# Minibinder against a Beta-mannosidase Ig-fold domain-containing protein (Acidobacteriota bacterium)

Target sequence: MMFSRPEIKTEITAGEKGFKITLATDKVAKAVFLSGLSEEGRFVDNYFNLVPGKKTEIEFRANSKMSADEFRKKLKVRSLVDAFL

Starting binder sequence: HNYLGKNYSKKEKDRAFKKLFEQVVYLMDRYENKGYKITPKIMLIIAGEAYNSLSKEDQKVIISQLPKPPKSEEEKYRLILLALIKFMMNQQ

Co-folded model of the target and the binder:
């Protein structure tokens, strides 16, 4: 079997005070976190592992109004394992 | 002449590493907003800045969790990042 990187899909929905991010993966992804938006607000919970077949929902609370398009452009899905290499 | 114990509670470990993680993410965003690419070298700088921003109590907790004594400041921050990664992976 060839090894390949996890493919993580995100779905973003607007909420009352920010956004909900739903993440799904095709393979186990460890030490995953969301970034790119520290000035715009905070993620309620922000480090997690992803397992195939299970969706993970993360809430972002924005400091002020922002569009979903702006949020999507800034949102980054990362892993600290990859940062080490 | 106080002796500092090396056995910390789960609560103390969780507090220290959560604060470290939060600072790392904040600094990554700040560096990128200034136009830096997050390279392994920049990650080591971030780890140092994040660790040094913490209270002395949280710093001691983090140092107690390193897999070995560091021989240089660079190795110290590399080991701190490794300990953070282990902490995050053990949260499932």

Every structure and every ranking on this page is a model's prediction; nothing here has been measured in the lab.

## p.Asp29Ala/p.Gln92Asp

Asp29 sits in the binder's first helix. Its side chain hydrogen-bonds to the target's Ser38 and to the backbone of Gly36, Leu37 and Ser38, and it also lies against Ser35. Gln92, the binder's last residue, makes only slight contact with the target's Lys30 and Asn49. This design replaces both.

It underperforms the baseline by a wide margin in silico, so neither mutation is kept. The model does not place either new residue with confidence, so no new contacts can be read. Alanine cannot hydrogen-bond through its side chain, which probably matters here, but the two mutations are not separated.

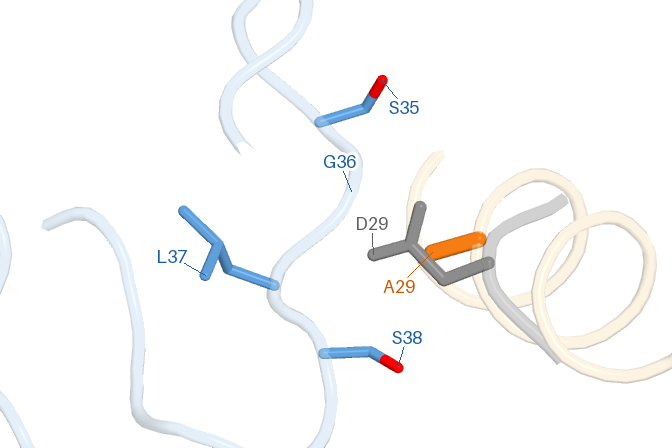
p.Asp29Ala, with the old side chain in gray, the new one in orange and the target's Ser35, Gly36, Leu37 and Ser38 in blue. Throughout, dashed lines are the polar contacts of just the one model drawn; the discussion ignores those that don't recur across predictions.

## p.Met88Phe

Met88 lies in the fourth helix of the binder, where it reaches four target residues: Ala31, Phe33, Tyr47 and Leu80. The mutation swaps a flexible hydrophobic side chain for a rigid aromatic one.

The design ranks level with the baseline, which stays unchanged. Phe88 keeps only the contact with the target's Tyr47, and the binder's Phe87 and Gln91 both lose theirs with that same tyrosine. Glu32 now also packs against the target's Lys76. So many lost contacts would suggest a penalty, and the contacts do not explain why none appears.

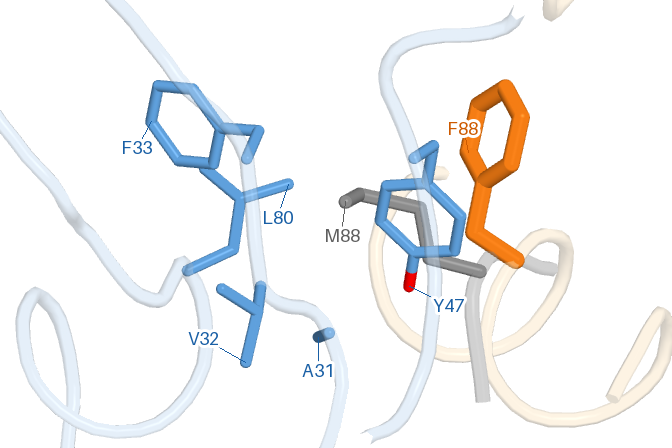
p.Met88Phe, shown with the target's Ala31, Val32, Phe33, Tyr47 and Leu80.

## p.Phe21Ser

Phe21, in the first helix, rests on the target's Phe33, Asn46 and Tyr47. Serine is much smaller, and polar.

In silico this design underperforms the baseline, and Phe21 stays. Ser21 touches only the target's Tyr47. Around it, the binder's Val25 gains a contact with Tyr47 and the backbone of Met88 gains a hydrogen bond to the target's Asn49, while Phe87 and Gln91 let go of Tyr47. The likely reason is lost hydrophobic surface: serine has little to offer the target's Phe33.

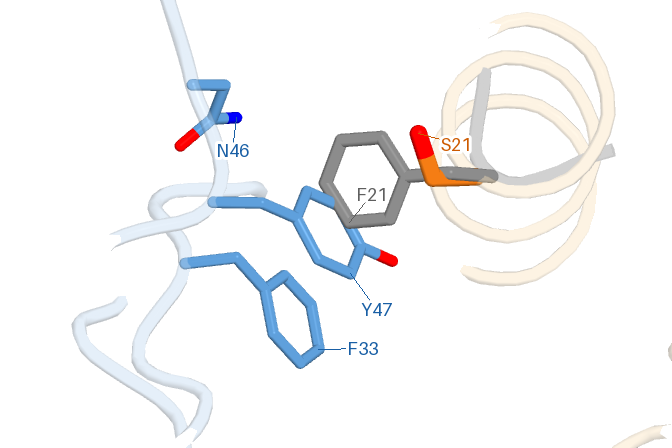
p.Phe21Ser, shown with the target's Phe33, Asn46 and Tyr47.

## p.Glu73Lys

Glu73 is near the start of the fourth helix and has no steady contact with the target. The mutation reverses its charge.

The ranking is about the same as the baseline's, and the mutation is not adopted here. Lys73 has no steady target contact either. With nothing from the target nearby, a small effect is what one would expect even from a full change of charge.

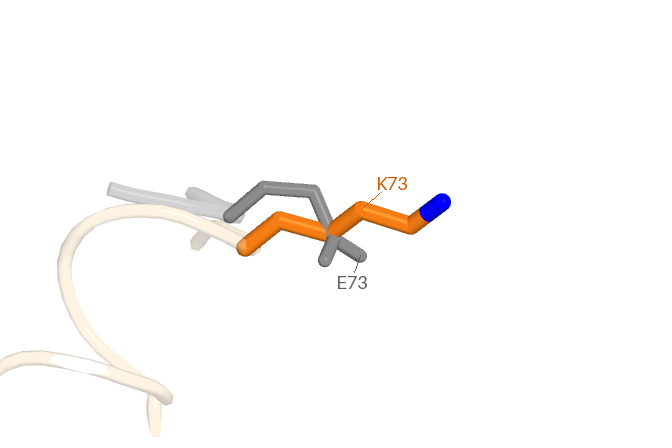
p.Glu73Lys, a position with no target residue close enough to be drawn.

## p.Glu32Met

Glu32, in the first helix, forms a salt bridge with two positively charged target residues, Lys76 and Arg78. Methionine is of similar length but carries no charge.

This one ranks worse than the baseline, and Glu32 is retained. Met32 still packs against the target's Arg78 but no longer engages Lys76. The probable cause is the missing negative charge, since a hydrophobic side chain cannot pair with two cations.

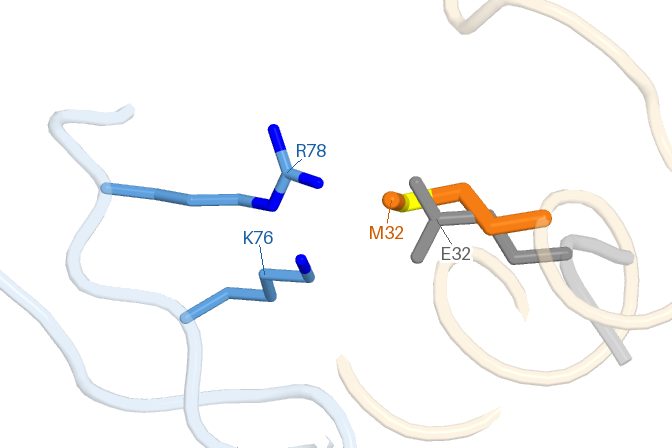
p.Glu32Met, shown with the target's Lys76 and Arg78.

## p.Gln91Tyr

Gln91 is in the loop that follows the fourth helix, and it packs against the target's Tyr47. Tyrosine would put a second aromatic ring beside that one.

The design performs on a par with the baseline in silico, so Gln91 remains. Tyr91 packs against the target's Tyr47 just as glutamine does. The contact is unchanged in kind, and the added ring earns no visible advantage at this spot.

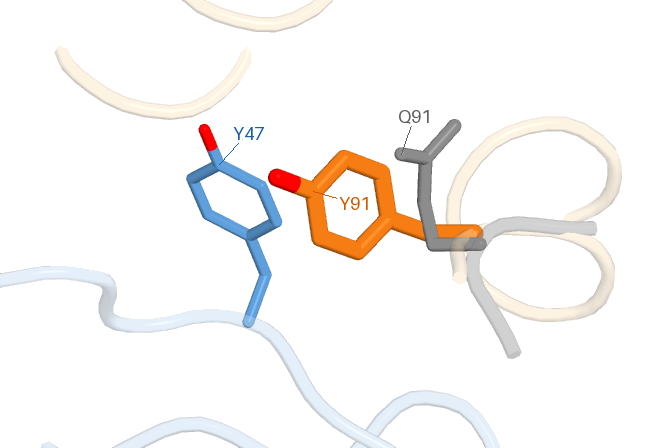
p.Gln91Tyr, shown with the target's Tyr47.

## p.Phe21Met

Here position 21 changes again, with Phe21 still touching the target's Phe33, Asn46 and Tyr47. Methionine is hydrophobic like phenylalanine, but flexible and not aromatic.

The design outperforms the baseline in silico, and Met21 is carried forward. The listed contacts do not explain the gain: Met21 touches only the target's Phe33, and the binder's Phe87 loses Tyr47, though the backbone of Met88 gains a hydrogen bond to Asn49. One inference that also fits the serine result is that this position wants a hydrophobic side chain, and that a flexible one settles in better than a rigid ring.

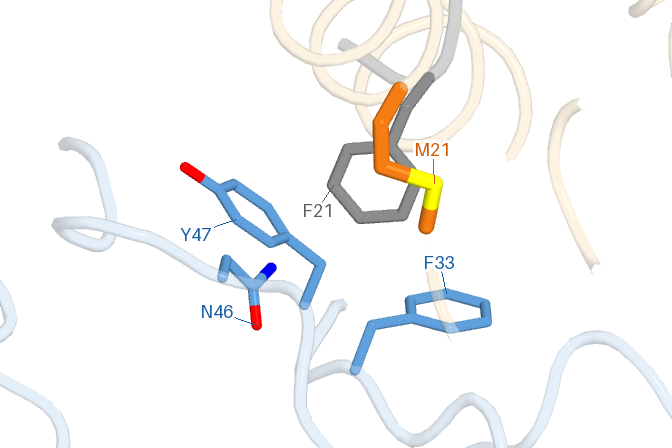
p.Phe21Met, shown with the target's Phe33, Asn46 and Tyr47.

## p.Glu32Leu

In the updated baseline, Glu32 still bridges the target's Lys76 and Arg78. Leucine is uncharged and shorter than methionine.

It underperforms by a large margin, and Glu32 stays in place. The model gives no confident placement for Leu32, so its contacts cannot be read. The result agrees with the methionine design: without a negative charge, nothing at position 32 answers the two target cations.

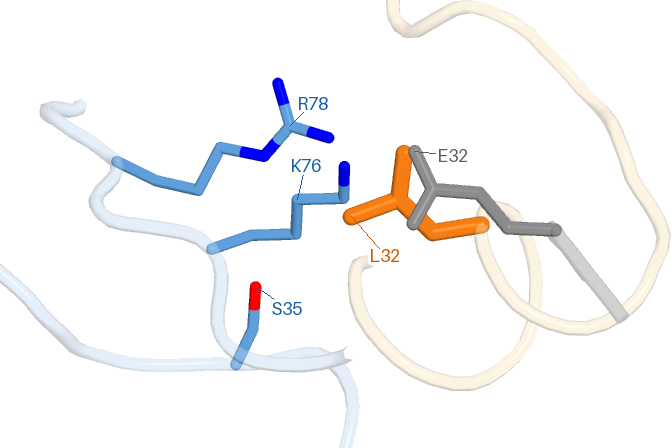
p.Glu32Leu, shown with the target's Ser35, Lys76 and Arg78.

## p.Met28Ile/p.Glu73Lys

Met28, in the first helix, packs against the target's Phe33 and Arg78. Glu73, away from the interface, has no steady target contact. The design changes both at once.

It ranks better than the baseline, and both mutations are carried forward. Ile28 keeps the target's Phe33 and touches Phe84 in place of Arg78; Lys73 still meets nothing. A hydrophobic side chain may gain from exchanging a charged neighbor for an aromatic one. Since p.Glu73Lys alone made no difference earlier, Ile28 is the likelier source of the gain, but it was not tried by itself.

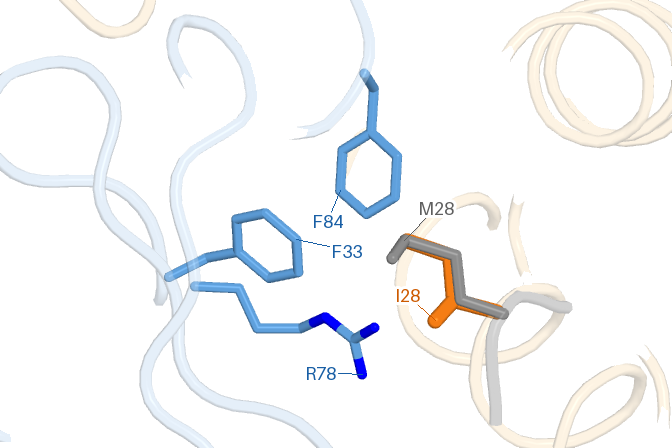
p.Met28Ile, shown with the target's Phe33, Arg78 and Phe84.

## p.Asp29Glu

Asp29 keeps its hydrogen bonds to the target's Ser38 and to the backbone of Gly36, Leu37 and Ser38, along with its packing on Ser35, Gly36 and Ser38. Glutamate has the same charge on a side chain one carbon longer.

The design ranks far worse, and Asp29 stays. Glu29 retains the hydrogen bonds but loses the target's Ser35. Elsewhere in the binder, Lys18 loses Tyr47, Val25 loses Ser35 and Met88 loses Phe33. The extra length is the plausible culprit, since the charge is the same and the neighbors are disturbed.

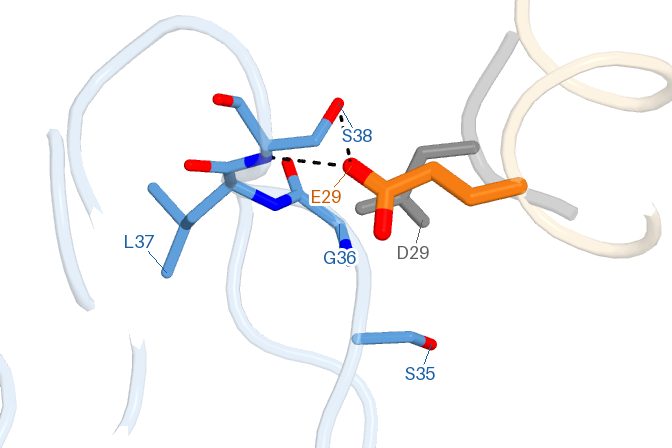
p.Asp29Glu, shown with the target's Ser35, Gly36, Leu37 and Ser38.

## p.Val25Leu

Val25 is in the first helix, against the target's Phe33 and Ser35. Leucine is also hydrophobic, but one carbon larger.

In silico the design falls far short of the baseline, which keeps Val25. Leu25 holds on to the target's Phe33 but not Ser35. The binder's Met21 loses both Phe33 and Leu80, and Lys18 loses Tyr47. Hydrophobicity is preserved, so the added bulk is the likelier problem.

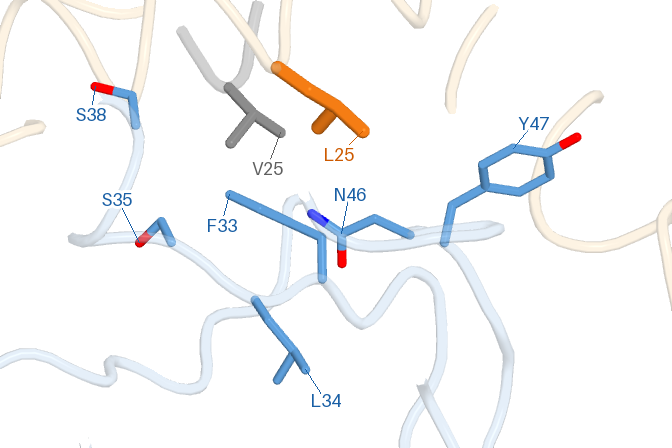
p.Val25Leu, shown with the target's Phe33, Leu34, Ser35, Ser38, Asn46 and Tyr47.

## p.Glu32His

The residue replaced is again Glu32, with its salt bridge to the target's Lys76 and Arg78. Histidine is polar but brings no negative charge.

This design ranks far worse than the baseline, and Glu32 is kept. His32 makes only marginal contact with the same two target residues. Polarity alone does not seem to be enough; a side chain that is neutral or partly positive is a poor partner for lysine and arginine.

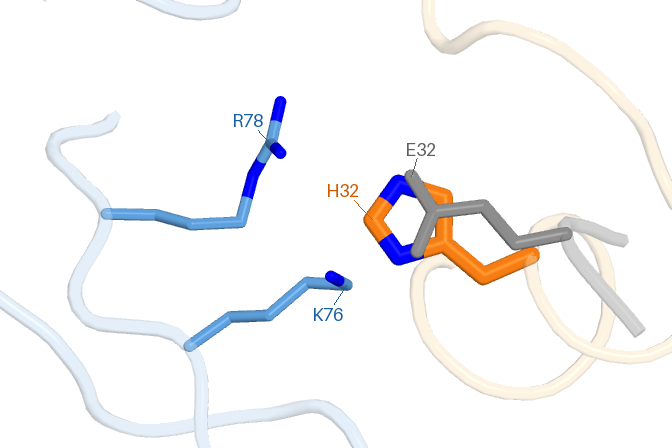
p.Glu32His, shown with the target's Lys76 and Arg78.

## p.Ala16Val

Ala16 is in the first helix and has no steady contact with the target. Valine adds a little hydrophobic bulk.

The two designs are nearly indistinguishable in rank, and Ala16 remains. Val16 does not reach the target either, which fits the lack of any clear effect.

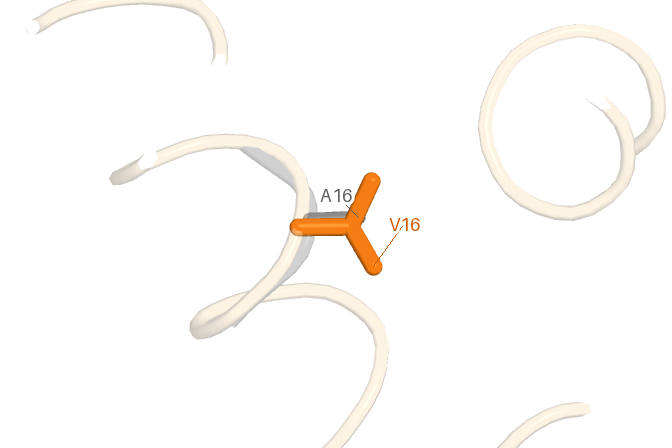
p.Ala16Val, a position with no target residue close enough to be drawn.

## p.Met89Glu

Met89, in the fourth helix, packs against the target's Lys30, and its backbone hydrogen-bonds to Asn49. Glutamate would place a negative charge beside that lysine.

The design underperforms the baseline in silico, so Met89 stays. Glu89 shows the same contacts: packing on the target's Lys30 and the backbone hydrogen bond to Asn49. Those contacts do not explain the drop, which is surprising given the opposite charges.

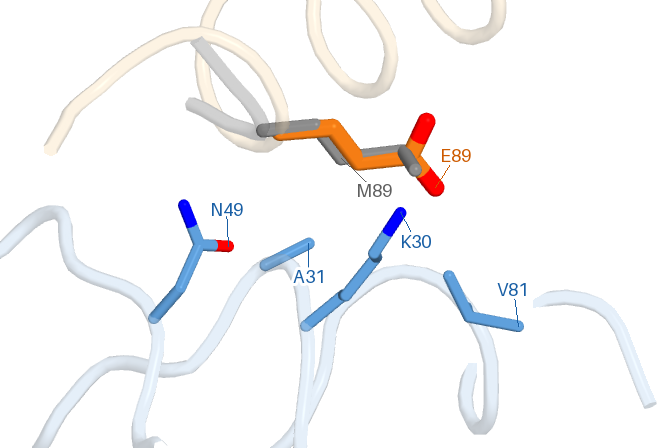
p.Met89Glu, shown with the target's Lys30, Ala31, Asn49 and Val81.

## p.Pro69Glu

Pro69 is in the loop ahead of the fourth helix and does not steadily touch the target. The mutation replaces a rigid residue with a flexible, charged one.

It ranks about the same as the baseline, and Pro69 is left in place. Glu69 makes no steady target contact. The binder's Met43 picks up packing on the target's Ala83, but that brings no clear benefit.

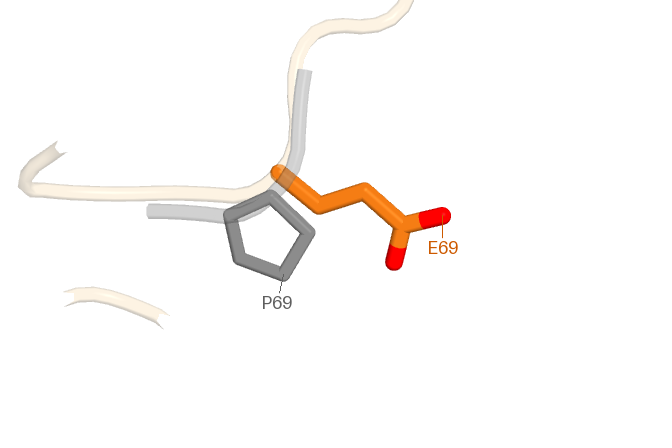
p.Pro69Glu, a position with no target residue close enough to be drawn.

## p.Val25Ile/p.Ile28Leu

Val25 packs against the target's Phe33 and Ser35, and Ile28 against Phe33 and Phe84. This design changes both to other hydrophobic residues: isoleucine is one carbon larger than valine, while leucine is the same size as isoleucine but branches differently.

The pair ranks worse than the baseline, and neither mutation is kept. Ile25 holds the same target contacts as valine. Leu28 keeps Phe33 but touches Arg78 instead of Phe84. Extra bulk at 25, the altered shape at 28, or both could be responsible; the design cannot tell them apart.

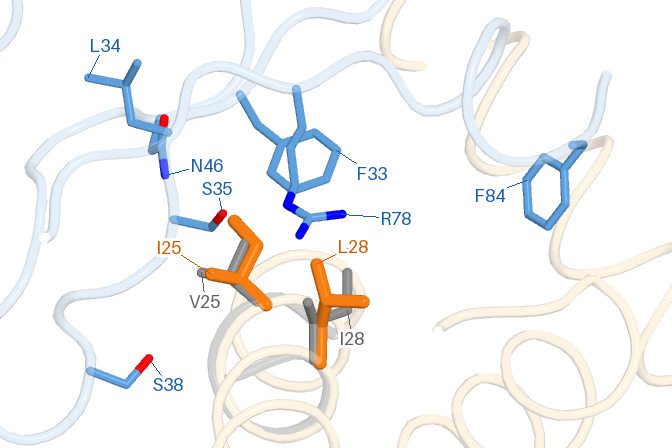
p.Val25Ile/p.Ile28Leu, shown with the target's Phe33, Leu34, Ser35, Ser38, Asn46, Arg78 and Phe84.

## p.Phe87Trp

Phe87 lies in the fourth helix and packs against the target's Tyr47. Tryptophan is a larger aromatic residue.

The design outperforms the baseline in silico, and Trp87 is adopted. It packs against the same target tyrosine, while the binder's Gln91 loses its contact there and Met43 gains one with Ala83. A broader aromatic surface against Tyr47 is a reasonable explanation.

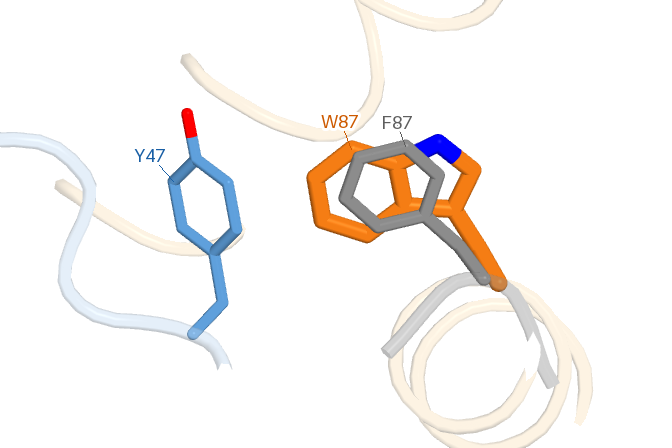
p.Phe87Trp, shown with the target's Tyr47.

## The final design

The best design carries p.Phe21Met/p.Met28Ile/p.Glu73Lys/p.Phe87Trp and ranks far better than the starting binder in silico. Its interface is predicted with confidence.

Final binder sequence: HNYLGKNYSKKEKDRAFKKLMEQVVYLIDRYENKGYKITPKIMLIIAGEAYNSLSKEDQKVIISQLPKPPKSKEEKYRLILLALIKWMMNQQ

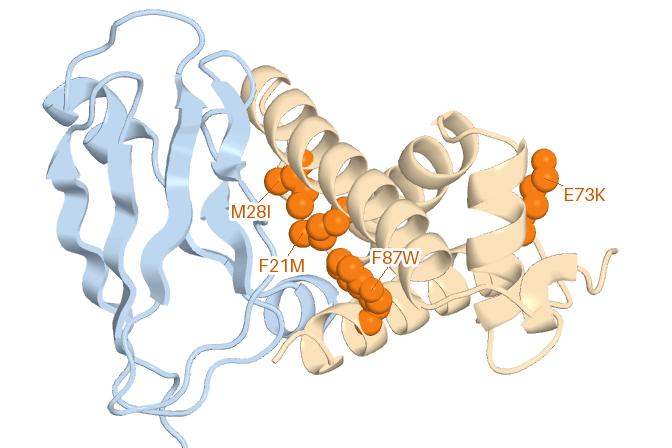
The whole final complex, with the target in pale blue, the binder in pale orange and the side chains that differ from the start as orange spheres.

## What this target wants from a binder

The predictions favor a first helix that combines two well-placed acids with compact or flexible hydrophobic residues. Position 29 calls for aspartate, which hydrogen-bonds to the target's 36–38 loop; glutamate keeps the charge and still ranks far worse. Position 32 needs a negative charge facing the target's Lys76 and Arg78, and methionine, leucine and histidine all fall short there.

Around the target's Phe33, the predictions favor methionine at 21 over phenylalanine, and phenylalanine over serine. Valine suits position 25, where leucine is much worse; isoleucine is doubtful, having been tried only alongside another change. Isoleucine looks promising at 28, though it too arrived with a second mutation.

On the fourth helix, a large aromatic residue at 87 suits the target's Tyr47, with tryptophan preferred to phenylalanine. Methionine is the better choice at 89, for reasons the contacts leave open, while 88 accepts methionine or phenylalanine equally. Positions 16, 69 and 73 make no steady target contact, and the single changes tried there have little effect.

The main things to avoid are losing the acid at 32, altering the aspartate at 29, and adding bulk at 25.